Designing a minibinder against a Sphingomonas RNase H domain protein

The target is an RNase H type-1 domain-containing protein from Sphingomonas.

Target sequence, which may be one domain of the protein: MKVFFDGGCRPAGMEWAVVIAGRAQFGDDLGPGTSMAAEWLALLAAIRLADAQGIDDPLFLGDAAAVIQQATGKVRCPSACRPYFEALPRPGSSLRIRYLRRTQNLAGIALDARRL

Starting minibinder sequence: MVRQVREGLAYMRRAYRATRSPDMKRRIAKLGRRLVKAFDYAMSRGPDTEILMVLVAALPVVRGKLEKALRAE

Folding the sequences together gives this model.
């Protein structure tokens, strides 16, 4: 089952969206930060929500290539993002996390609608 | 679902014409283009009902924000 995630940082703070089976869930009031931190928070939220919903074989989809490479161990995680990496509930290399283009990211559509 | 999406997009077009804010016109146009592209893609895929579900949920949120903004003008 596909699990879309998107994070962003607006002047009001960091936020994320997760879309599962066409239904969006959101995080807001996350405080100041960066777009990369918000994308990490989005990935962590996606994993937590998929686990809470008992999804057997989740495919995590996002357009944050750097975060995906960090989480799956393909590149070194920056020190600022290390706490997010360490918060992964299992090794990122064991997770199915894939890149997709921003235009195809349903979580991005959901988040953009809130930003109007 | 298709009717609901079309109605929501039609409202966005009406809001675009109604607002006196150049910033709001730009924001409506930008979001509208993204939602129209997603809708057209969904319809081309038989349709893709997951995309339509996201749009059906998103468009009332957009409408509510635009109605509030227009009342404040």
């Amino acid at each position: 089952m596909k699990v879309f995630f998107d994070g962003g940082c607006r002047p009001a703070g960091m936020e994320w969206a997760v879309v599962i089976a066409g239904r969006a869930q959101f995080g807001d009031d996350l405080g100041p930060g960066t777009s990369m931190a918000a994308e990490w928070l989005a990935l962590l939220a996606a994993i937590r929500l998929a686990d809470a919903q008992g999804i057997d074989d989740p495919l995590f989809l996002g357009d944050a290539a750097a975060v995906i490479q960090q989480a799956t161990g393909k590149v070194r995680c920056p020190s600022a993002c290390r706490p997010y990496f360490e918060a992964l509930p299992r090794p990122g290399s064991s997770l199915r996390i894939r890149y997709l283009r921003r235009t195809q990211n349903l979580a991005g559509i959901a988040l953009d609608a809130r930003r109007l | 679902m298709v009717r609901q999406v079309r109605e929501g997009l039609a409202y966005m077009r009406r809001a675009y014409r109604a607002t006196r804010s150049p910033d709001m016109k730009r924001r409506i146009a930008k979001l509208g283009r993204r939602l129209v592209k997603a809708f057209d893609y969904a319809m081309s895929r038989g349709p893709d009902t997951e995309i339509l579900m996201v749009l059906v949920a998103a468009l009332p949120v957009v409408r509510g924000k635009l109605e509030k903004a227009l009342r404040a003008e």

Every structure and binding outcome here is a computed prediction, and none has been measured in the lab.

1. How would you describe the impact of p.Arg27Lys on binding? Negligible, by prediction, so the starting design remains the incumbent, the best so far on which each mutant is built. Arg27, in the binder's second helix, rests against the target's Leu116 and hydrogen-bonds to its backbone. Lysine keeps the positive charge but only grazes that leucine, which suggests that this hydrogen bond is dispensable.

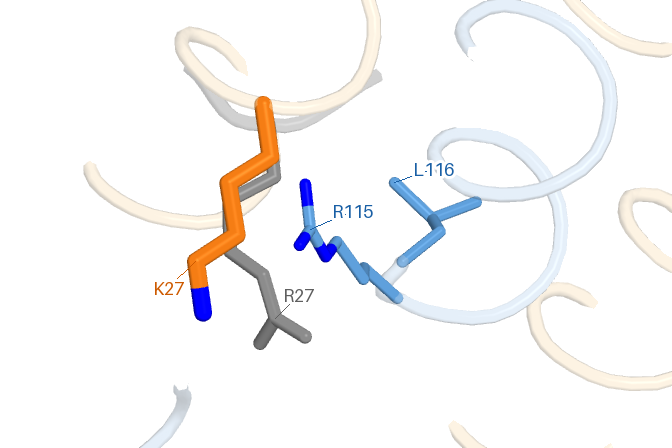
The p.Arg27Lys swap, with the old side chain in gray, the new one in orange and the target's Arg115 and Leu116 in blue. Dashes in these pictures mark polar contacts in a single prediction; only those that persist from model to model count as bonds in the text.

2. Should the p.Ala58Gly mutant bind worse than the incumbent? Yes, it is predicted to bind far worse and is dropped. Either residue at this position in the binder's third helix only brushes the target's Ala113. Elsewhere, binder Arg27 loses its packing against target Leu116, as does binder Glu50 against target Leu106. Glycine favors helices much less than alanine does, so a loosened helix is a plausible cause.

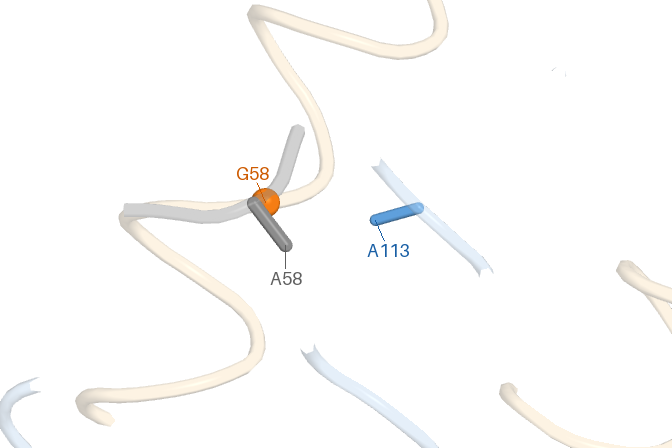
The p.Ala58Gly swap beside the target's Ala113.

3. Will p.Ala38Leu with p.Val54Ile let the binder engage the target more strongly? No, modelled binding is far weaker, and the incumbent stays. In the binder, second-helix Ala38 lightly touches target Ile109, while third-helix Val54 sits against target Gly22 and Leu106. The mutant cannot be placed reliably on the target. Both swaps add bulk and may crowd the interface, but neither can be singled out.

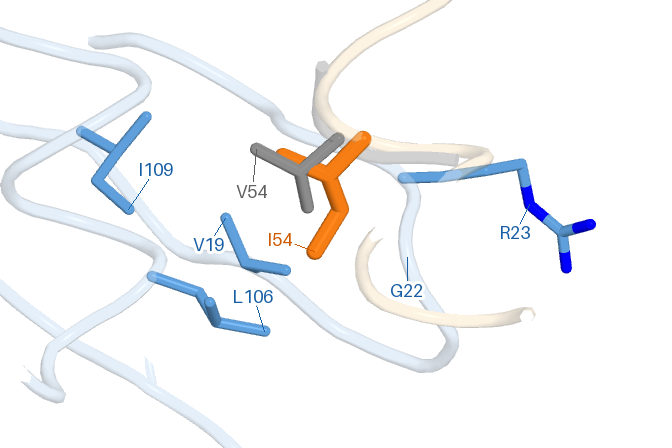
The p.Val54Ile swap, laid onto the earlier design's pose, with the target's Val19, Gly22, Arg23, Leu106 and Ile109.

4. Is p.Arg34Asp plus p.Glu50Asp a gain-of-affinity change? No, predicted affinity falls sharply, and the pair is discarded. The binder's second-helix Arg34 forms a salt bridge with target Asp112 and a hydrogen bond to the backbone of target Arg102. Its third-helix Glu50 pairs with target Lys2. No dependable binding position emerges for the mutant. Reversing one charge and shortening the other side chain could disrupt either bridge.

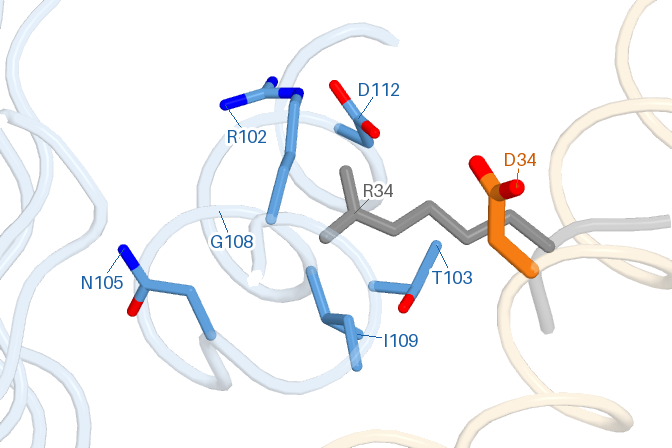
The p.Arg34Asp swap with target residues including Arg102, Gly108, Ile109 and Asp112.

5. Is p.Glu50Asp alone likely to hurt the interaction? Yes, the computed loss is large, so glutamate stays. Binder Glu50 reaches the target's Lys2 while lying against its Ala21 and Leu106. Aspartate has the same charge but is one carbon shorter, and it retains only a faint contact with that leucine. Reach appears to matter here, since negative charge alone is not enough.

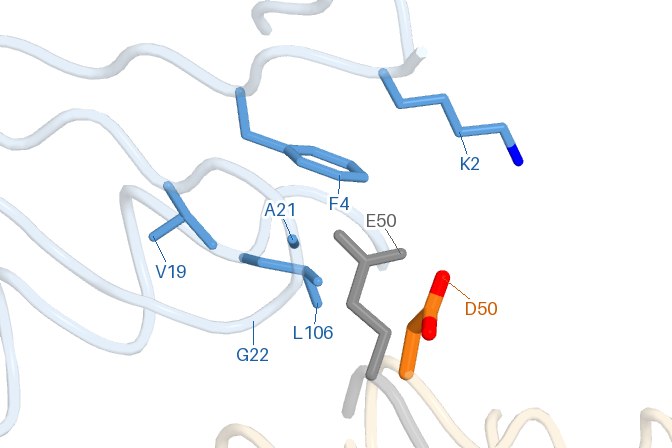
The p.Glu50Asp swap with target residues including Lys2, Ala21 and Leu106.

6. Does p.Tyr41Arg weaken or strengthen the binder's grip? It greatly strengthens the predicted grip, and this mutant becomes the incumbent. Tyr41, in the binder's second helix, only skims the target's Gln104, and arginine does the same, so the contacts do not explain the gain. A flexible, charged side chain may suit this polar spot better than an aromatic ring, though that is conjecture.

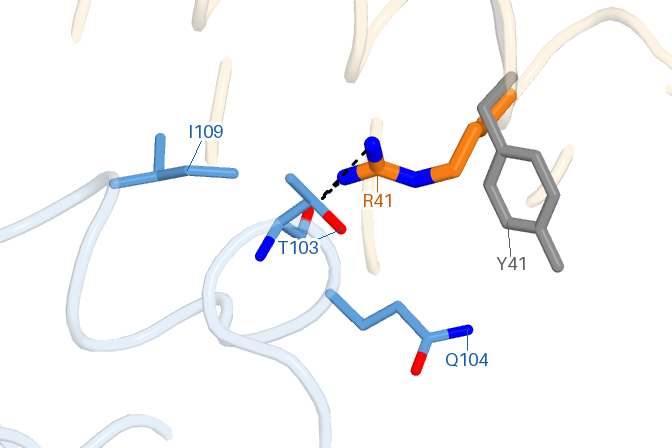
The p.Tyr41Arg swap near the target's Thr103, Gln104 and Ile109.

7. What impact do p.Met53His and p.Val62Gly together have on binding? A strongly negative one, by prediction, and neither is kept. Both sit in the binder's third helix, where Met53 leans on target Gly22 and Arg23, and Val62 meets target Ala113 and Leu116. The mutant's placement is too uncertain to read contacts from. Glycine removes a hydrophobic side chain and histidine adds polarity, so this mutant alone cannot assign blame.

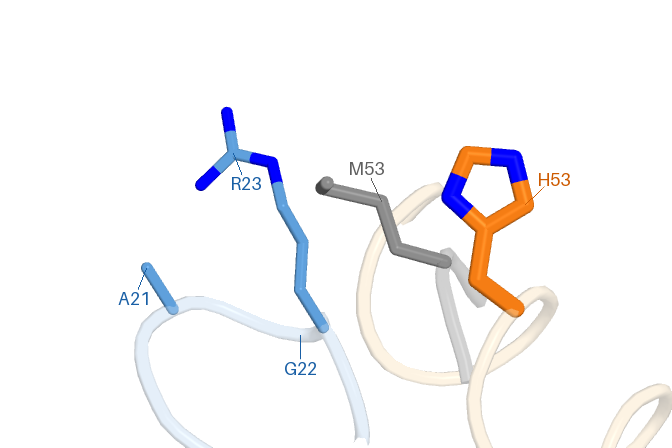
The p.Met53His swap, laid onto the earlier design's pose, with the target's Ala21, Gly22 and Arg23.

8. Would the p.Lys65Tyr mutant bind worse than the incumbent? Yes, much worse in the prediction, so lysine remains. Lys65, in the binder's third helix, hydrogen-bonds to the backbone of target Arg114 and lies against both that residue and target Leu116. Tyrosine moves the hydrogen bond to the leucine's backbone and packs against the leucine alone. The original backbone link, the positive charge or both may be what counts.

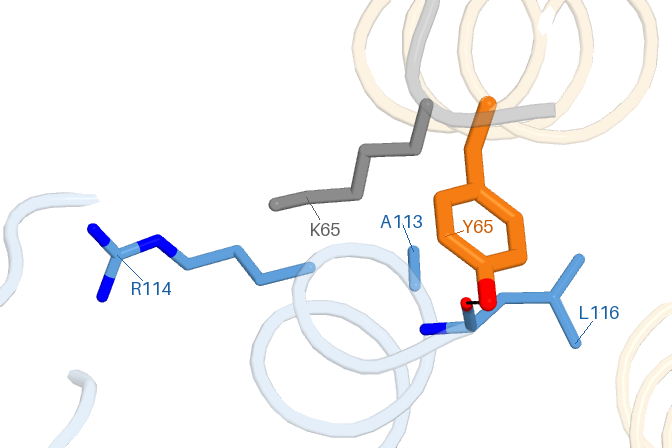
The p.Lys65Tyr swap with the target's Ala113, Arg114 and Leu116.

9. Will p.Val61Ala make the binder hold the target more strongly? No, it is expected to hold about as strongly, and the incumbent stands. Val61, in the binder's third helix, makes glancing contact with target Ala113, while alanine makes no lasting contact. Binder Arg34 gains packing against target Asp112, and binder Lys65 loses packing against target Arg114 and Leu116. These shifts may be minor or may offset each other.

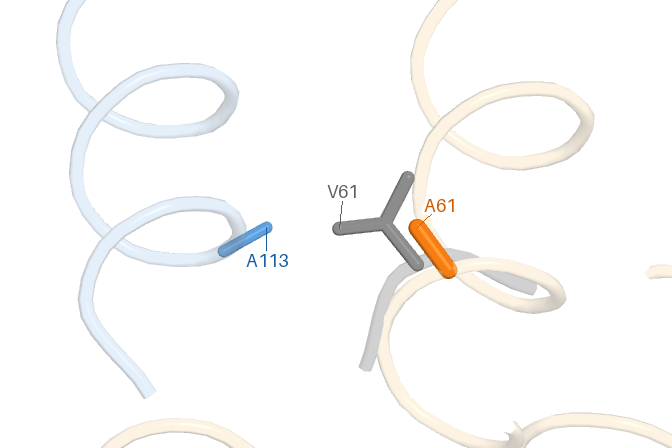
The p.Val61Ala swap beside the target's Ala113.

10. Do p.Ala10Arg and p.Lys65Arg together raise affinity? No, computed affinity is essentially unchanged, and neither is carried forward. Position 10, in the binder's first helix, has no stable contact with the target before or after. Binder Arg65 preserves the backbone hydrogen bond and packing with target Arg114, though not the packing with target Leu116, and binder Val54 picks up target Ile109. This fits a preference for a long, positive side chain at position 65.

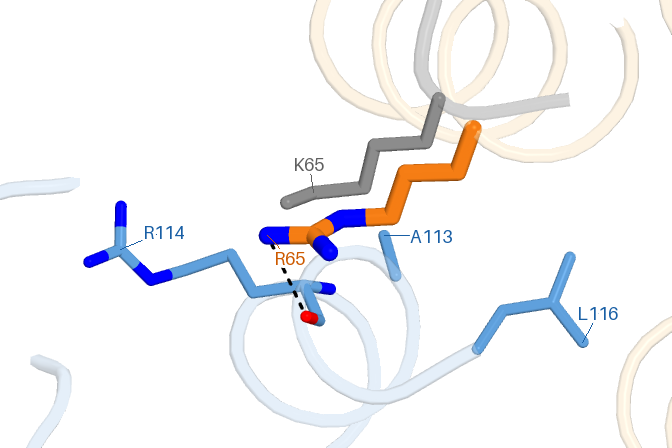
The p.Lys65Arg swap with the target's Ala113, Arg114 and Leu116.

11. Is p.Arg27Ile with p.Leu35Tyr likely to hurt the interaction? Yes, the predicted damage is large, and both second-helix swaps are dropped. Binder Ile27 loses the hydrogen bond to target Leu116 and hardly reaches it. Binder Tyr35 presses against target Ile109 and hydrogen-bonds to its backbone, where leucine only grazed it. Elsewhere, binder Arg34 and Val54 gain packing, but binder Glu50 loses its salt bridge to target Lys2, and binder Lys65 its packing against target Arg114. The new contacts may come at the expense of more valuable ones.

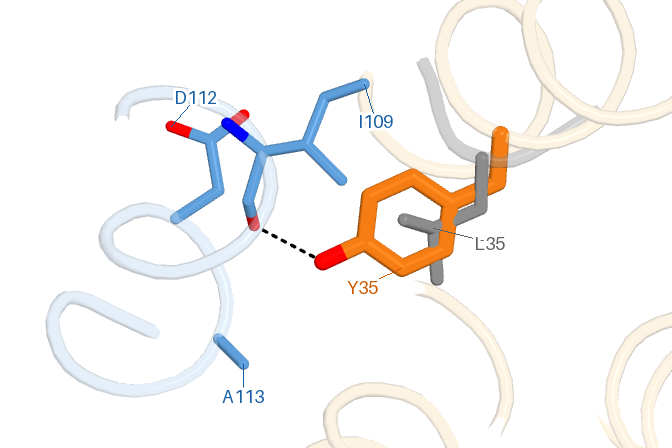
The p.Leu35Tyr swap with the target's Ile109, Asp112 and Ala113.

12. Do p.Arg34Gly and p.Met53Leu together weaken or strengthen the grip? They greatly weaken the modelled grip, so the incumbent stays. Glycine gives up binder Arg34's salt bridge to target Asp112, its hydrogen bonds to the backbone of target Arg102 and Gly108, and its packing there and against target Ile109. Binder Leu53 stays against target Gly22 but leaves target Arg23, while binder Val54 gains target Ile109. Losing arginine looks the more drastic change, but its effect is not isolated.

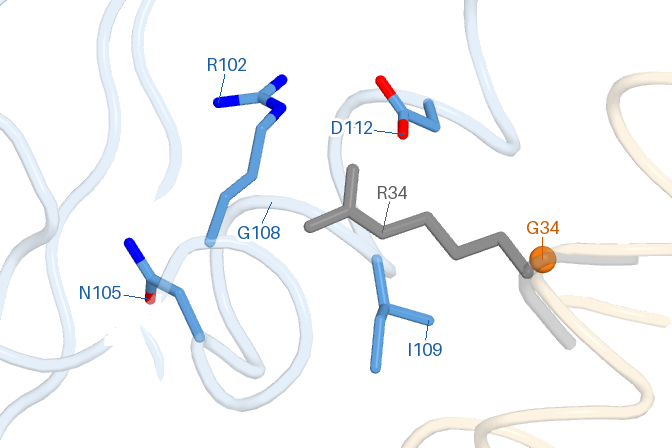
The p.Arg34Gly swap with the target's Arg102, Asn105, Gly108, Ile109 and Asp112.

13. How does p.Met53His on its own affect binding? Negligibly, according to the prediction, and methionine is retained. Histidine still lies against the target's Gly22, and the lost packing with its Arg23 seems to cost little. Since mutant 7 is built on the same incumbent, its large loss now points to p.Val62Gly, acting either alone or in combination with the histidine.

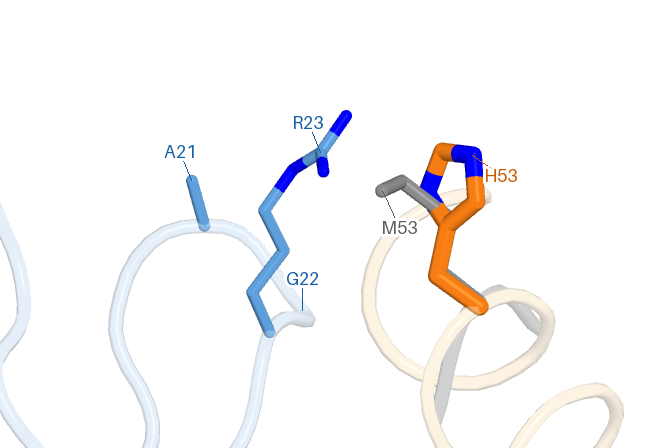
The p.Met53His swap with the target's Ala21, Gly22 and Arg23.

14. Should a mutant carrying p.Leu31Phe and p.Pro60Ala bind worse than the incumbent? No, it is predicted to bind better, and it takes over, with Arg41 still in place. In the binder's second helix, Leu31 contacts target Asp112 and Leu116, whereas Phe31 covers target Asp112 and Ala113. Third-helix position 60 makes no persistent target contact either way. Binder Val54 and Val61 also settle against target Ile109 and Ala113, respectively. The ring may fit better, or removing proline may make the helix more regular, but their contributions cannot be separated.

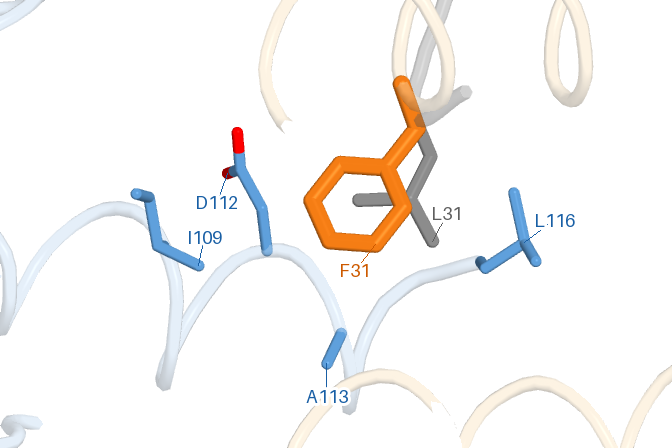
The p.Leu31Phe swap with the target's Ile109, Asp112, Ala113 and Leu116.

15. Will p.Pro47Gly with p.Val61Thr let the binder engage more strongly? No, computed binding is about the same, and neither is adopted. Binder position 47 lies in a loop, where neither residue holds a contact with the target. Binder Thr61 nestles against target Ala113 just as valine does. The two side chains have similar branched shapes, which may explain why the added hydroxyl is tolerated.

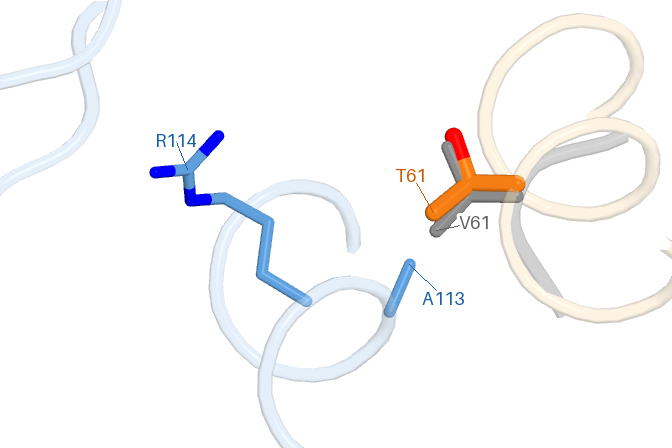
The p.Val61Thr swap with the target's Ala113 and Arg114.

16. Is p.Val62Glu plus p.Lys65Trp a gain-of-affinity combination? No, expected affinity drops steeply, and the pair is rejected. In the incumbent, Val62 lies against target Ala113 and Leu116, and Lys65 bonds to the backbone of target Arg114. The mutant has no trustworthy bound arrangement. A charge facing a hydrophobic patch and a bulky ring in place of lysine could each be disruptive.

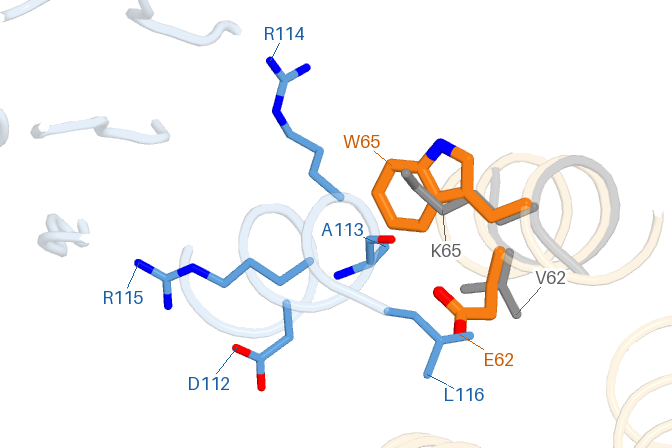
The p.Lys65Trp and p.Val62Glu swaps, laid onto the earlier design's pose, with the target's Asp112 through Leu116.

17. Is p.Pro47Gly by itself likely to hurt the interaction? No, the predicted interaction stays about the same, and the incumbent is unchanged. Neither rigid proline nor flexible glycine in this binder loop consistently meets the target. Read alongside mutant 15, this suggests that the two swaps there are each close to neutral, with no hidden gain canceling a loss.

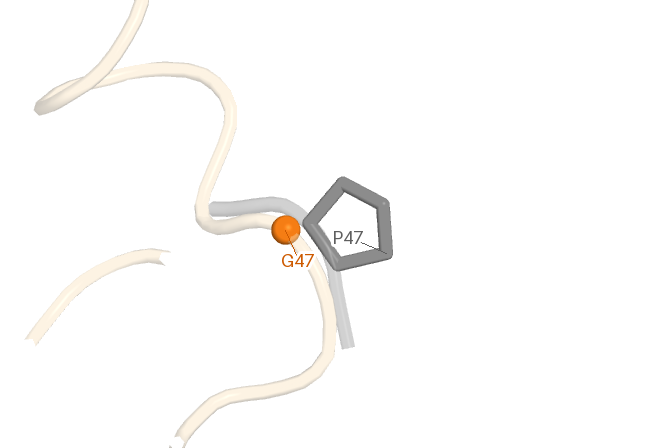
The p.Pro47Gly swap, with no target residue near enough to be drawn.

18. Do p.Phe31Asn and p.Val62Leu together loosen or tighten the grip? They loosen the predicted grip, and neither is kept. Binder Phe31 sits firmly against target Asp112 and Ala113, while the smaller, polar asparagine only brushes those residues and target Leu116. Binder Leu62 keeps valine's partners, target Ala113 and Leu116. Lost packing at position 31 is a reasonable explanation, although the larger leucine may also contribute.

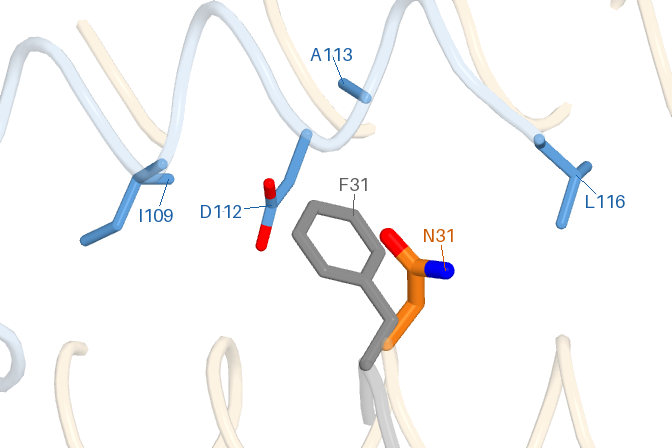
The p.Phe31Asn swap with the target's Ile109, Asp112, Ala113 and Leu116.

The best design overall is mutant 14, which carries p.Leu31Phe, p.Tyr41Arg and p.Pro60Ala and is predicted to bind far better than the starting design.

Final sequence: MVRQVREGLAYMRRAYRATRSPDMKRRIAKFGRRLVKAFDRAMSRGPDTEILMVLVAALAVVRGKLEKALRAE

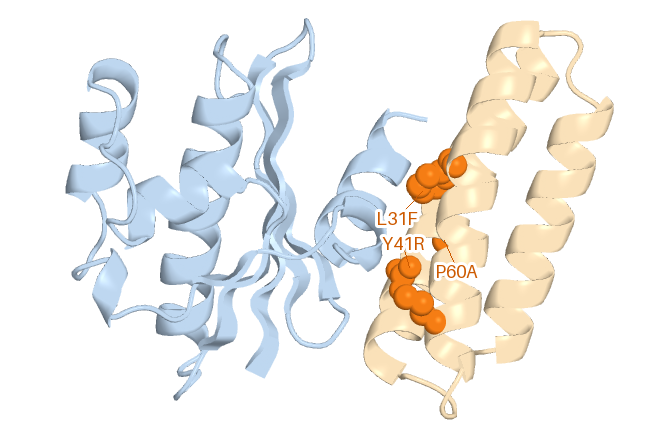
The whole final complex, with the target in pale blue, the binder in pale orange and the side chains that differ from the start as orange spheres.

The predictions favor a binder whose second and third helices present a hydrophobic surface bordered by long, charged side chains. In the confidently modelled final interface, binder Arg34 pairs with target Asp112, binder Glu50 reaches target Lys2, and binder Lys65 bonds to the backbone of target Arg114, a role arginine also appears to fill. Arginine at binder position 41 is the only swap that gives a predicted gain on its own. In the final complex, it hydrogen-bonds to the backbone of target Thr103 and rests against target Gln104.

Among these charges, the predictions favor nonpolar side chains that fit closely. The binder's Ile51 and Val54 cover target Leu106, with the valine also reaching target Gly22 and Ile109. The binder's Phe31, Val61, Val62 and Leu66 share the patch around target Ala113 and Leu116. Helix-friendly alanine is favored at binder position 58 and possibly at 60, while Lys27, Gly47, His53 and either Ala61 or Thr61 appear tolerated in the binder.

The clearest binder changes to avoid are shortening Glu50, putting glycine at 58 and putting tyrosine at 65. With less certainty, because the swaps come in pairs, the predictions also disfavor removing Arg34, glycine or glutamate at 62, asparagine at 31, extra bulk at both 38 and 54, and Ile27 combined with Tyr35.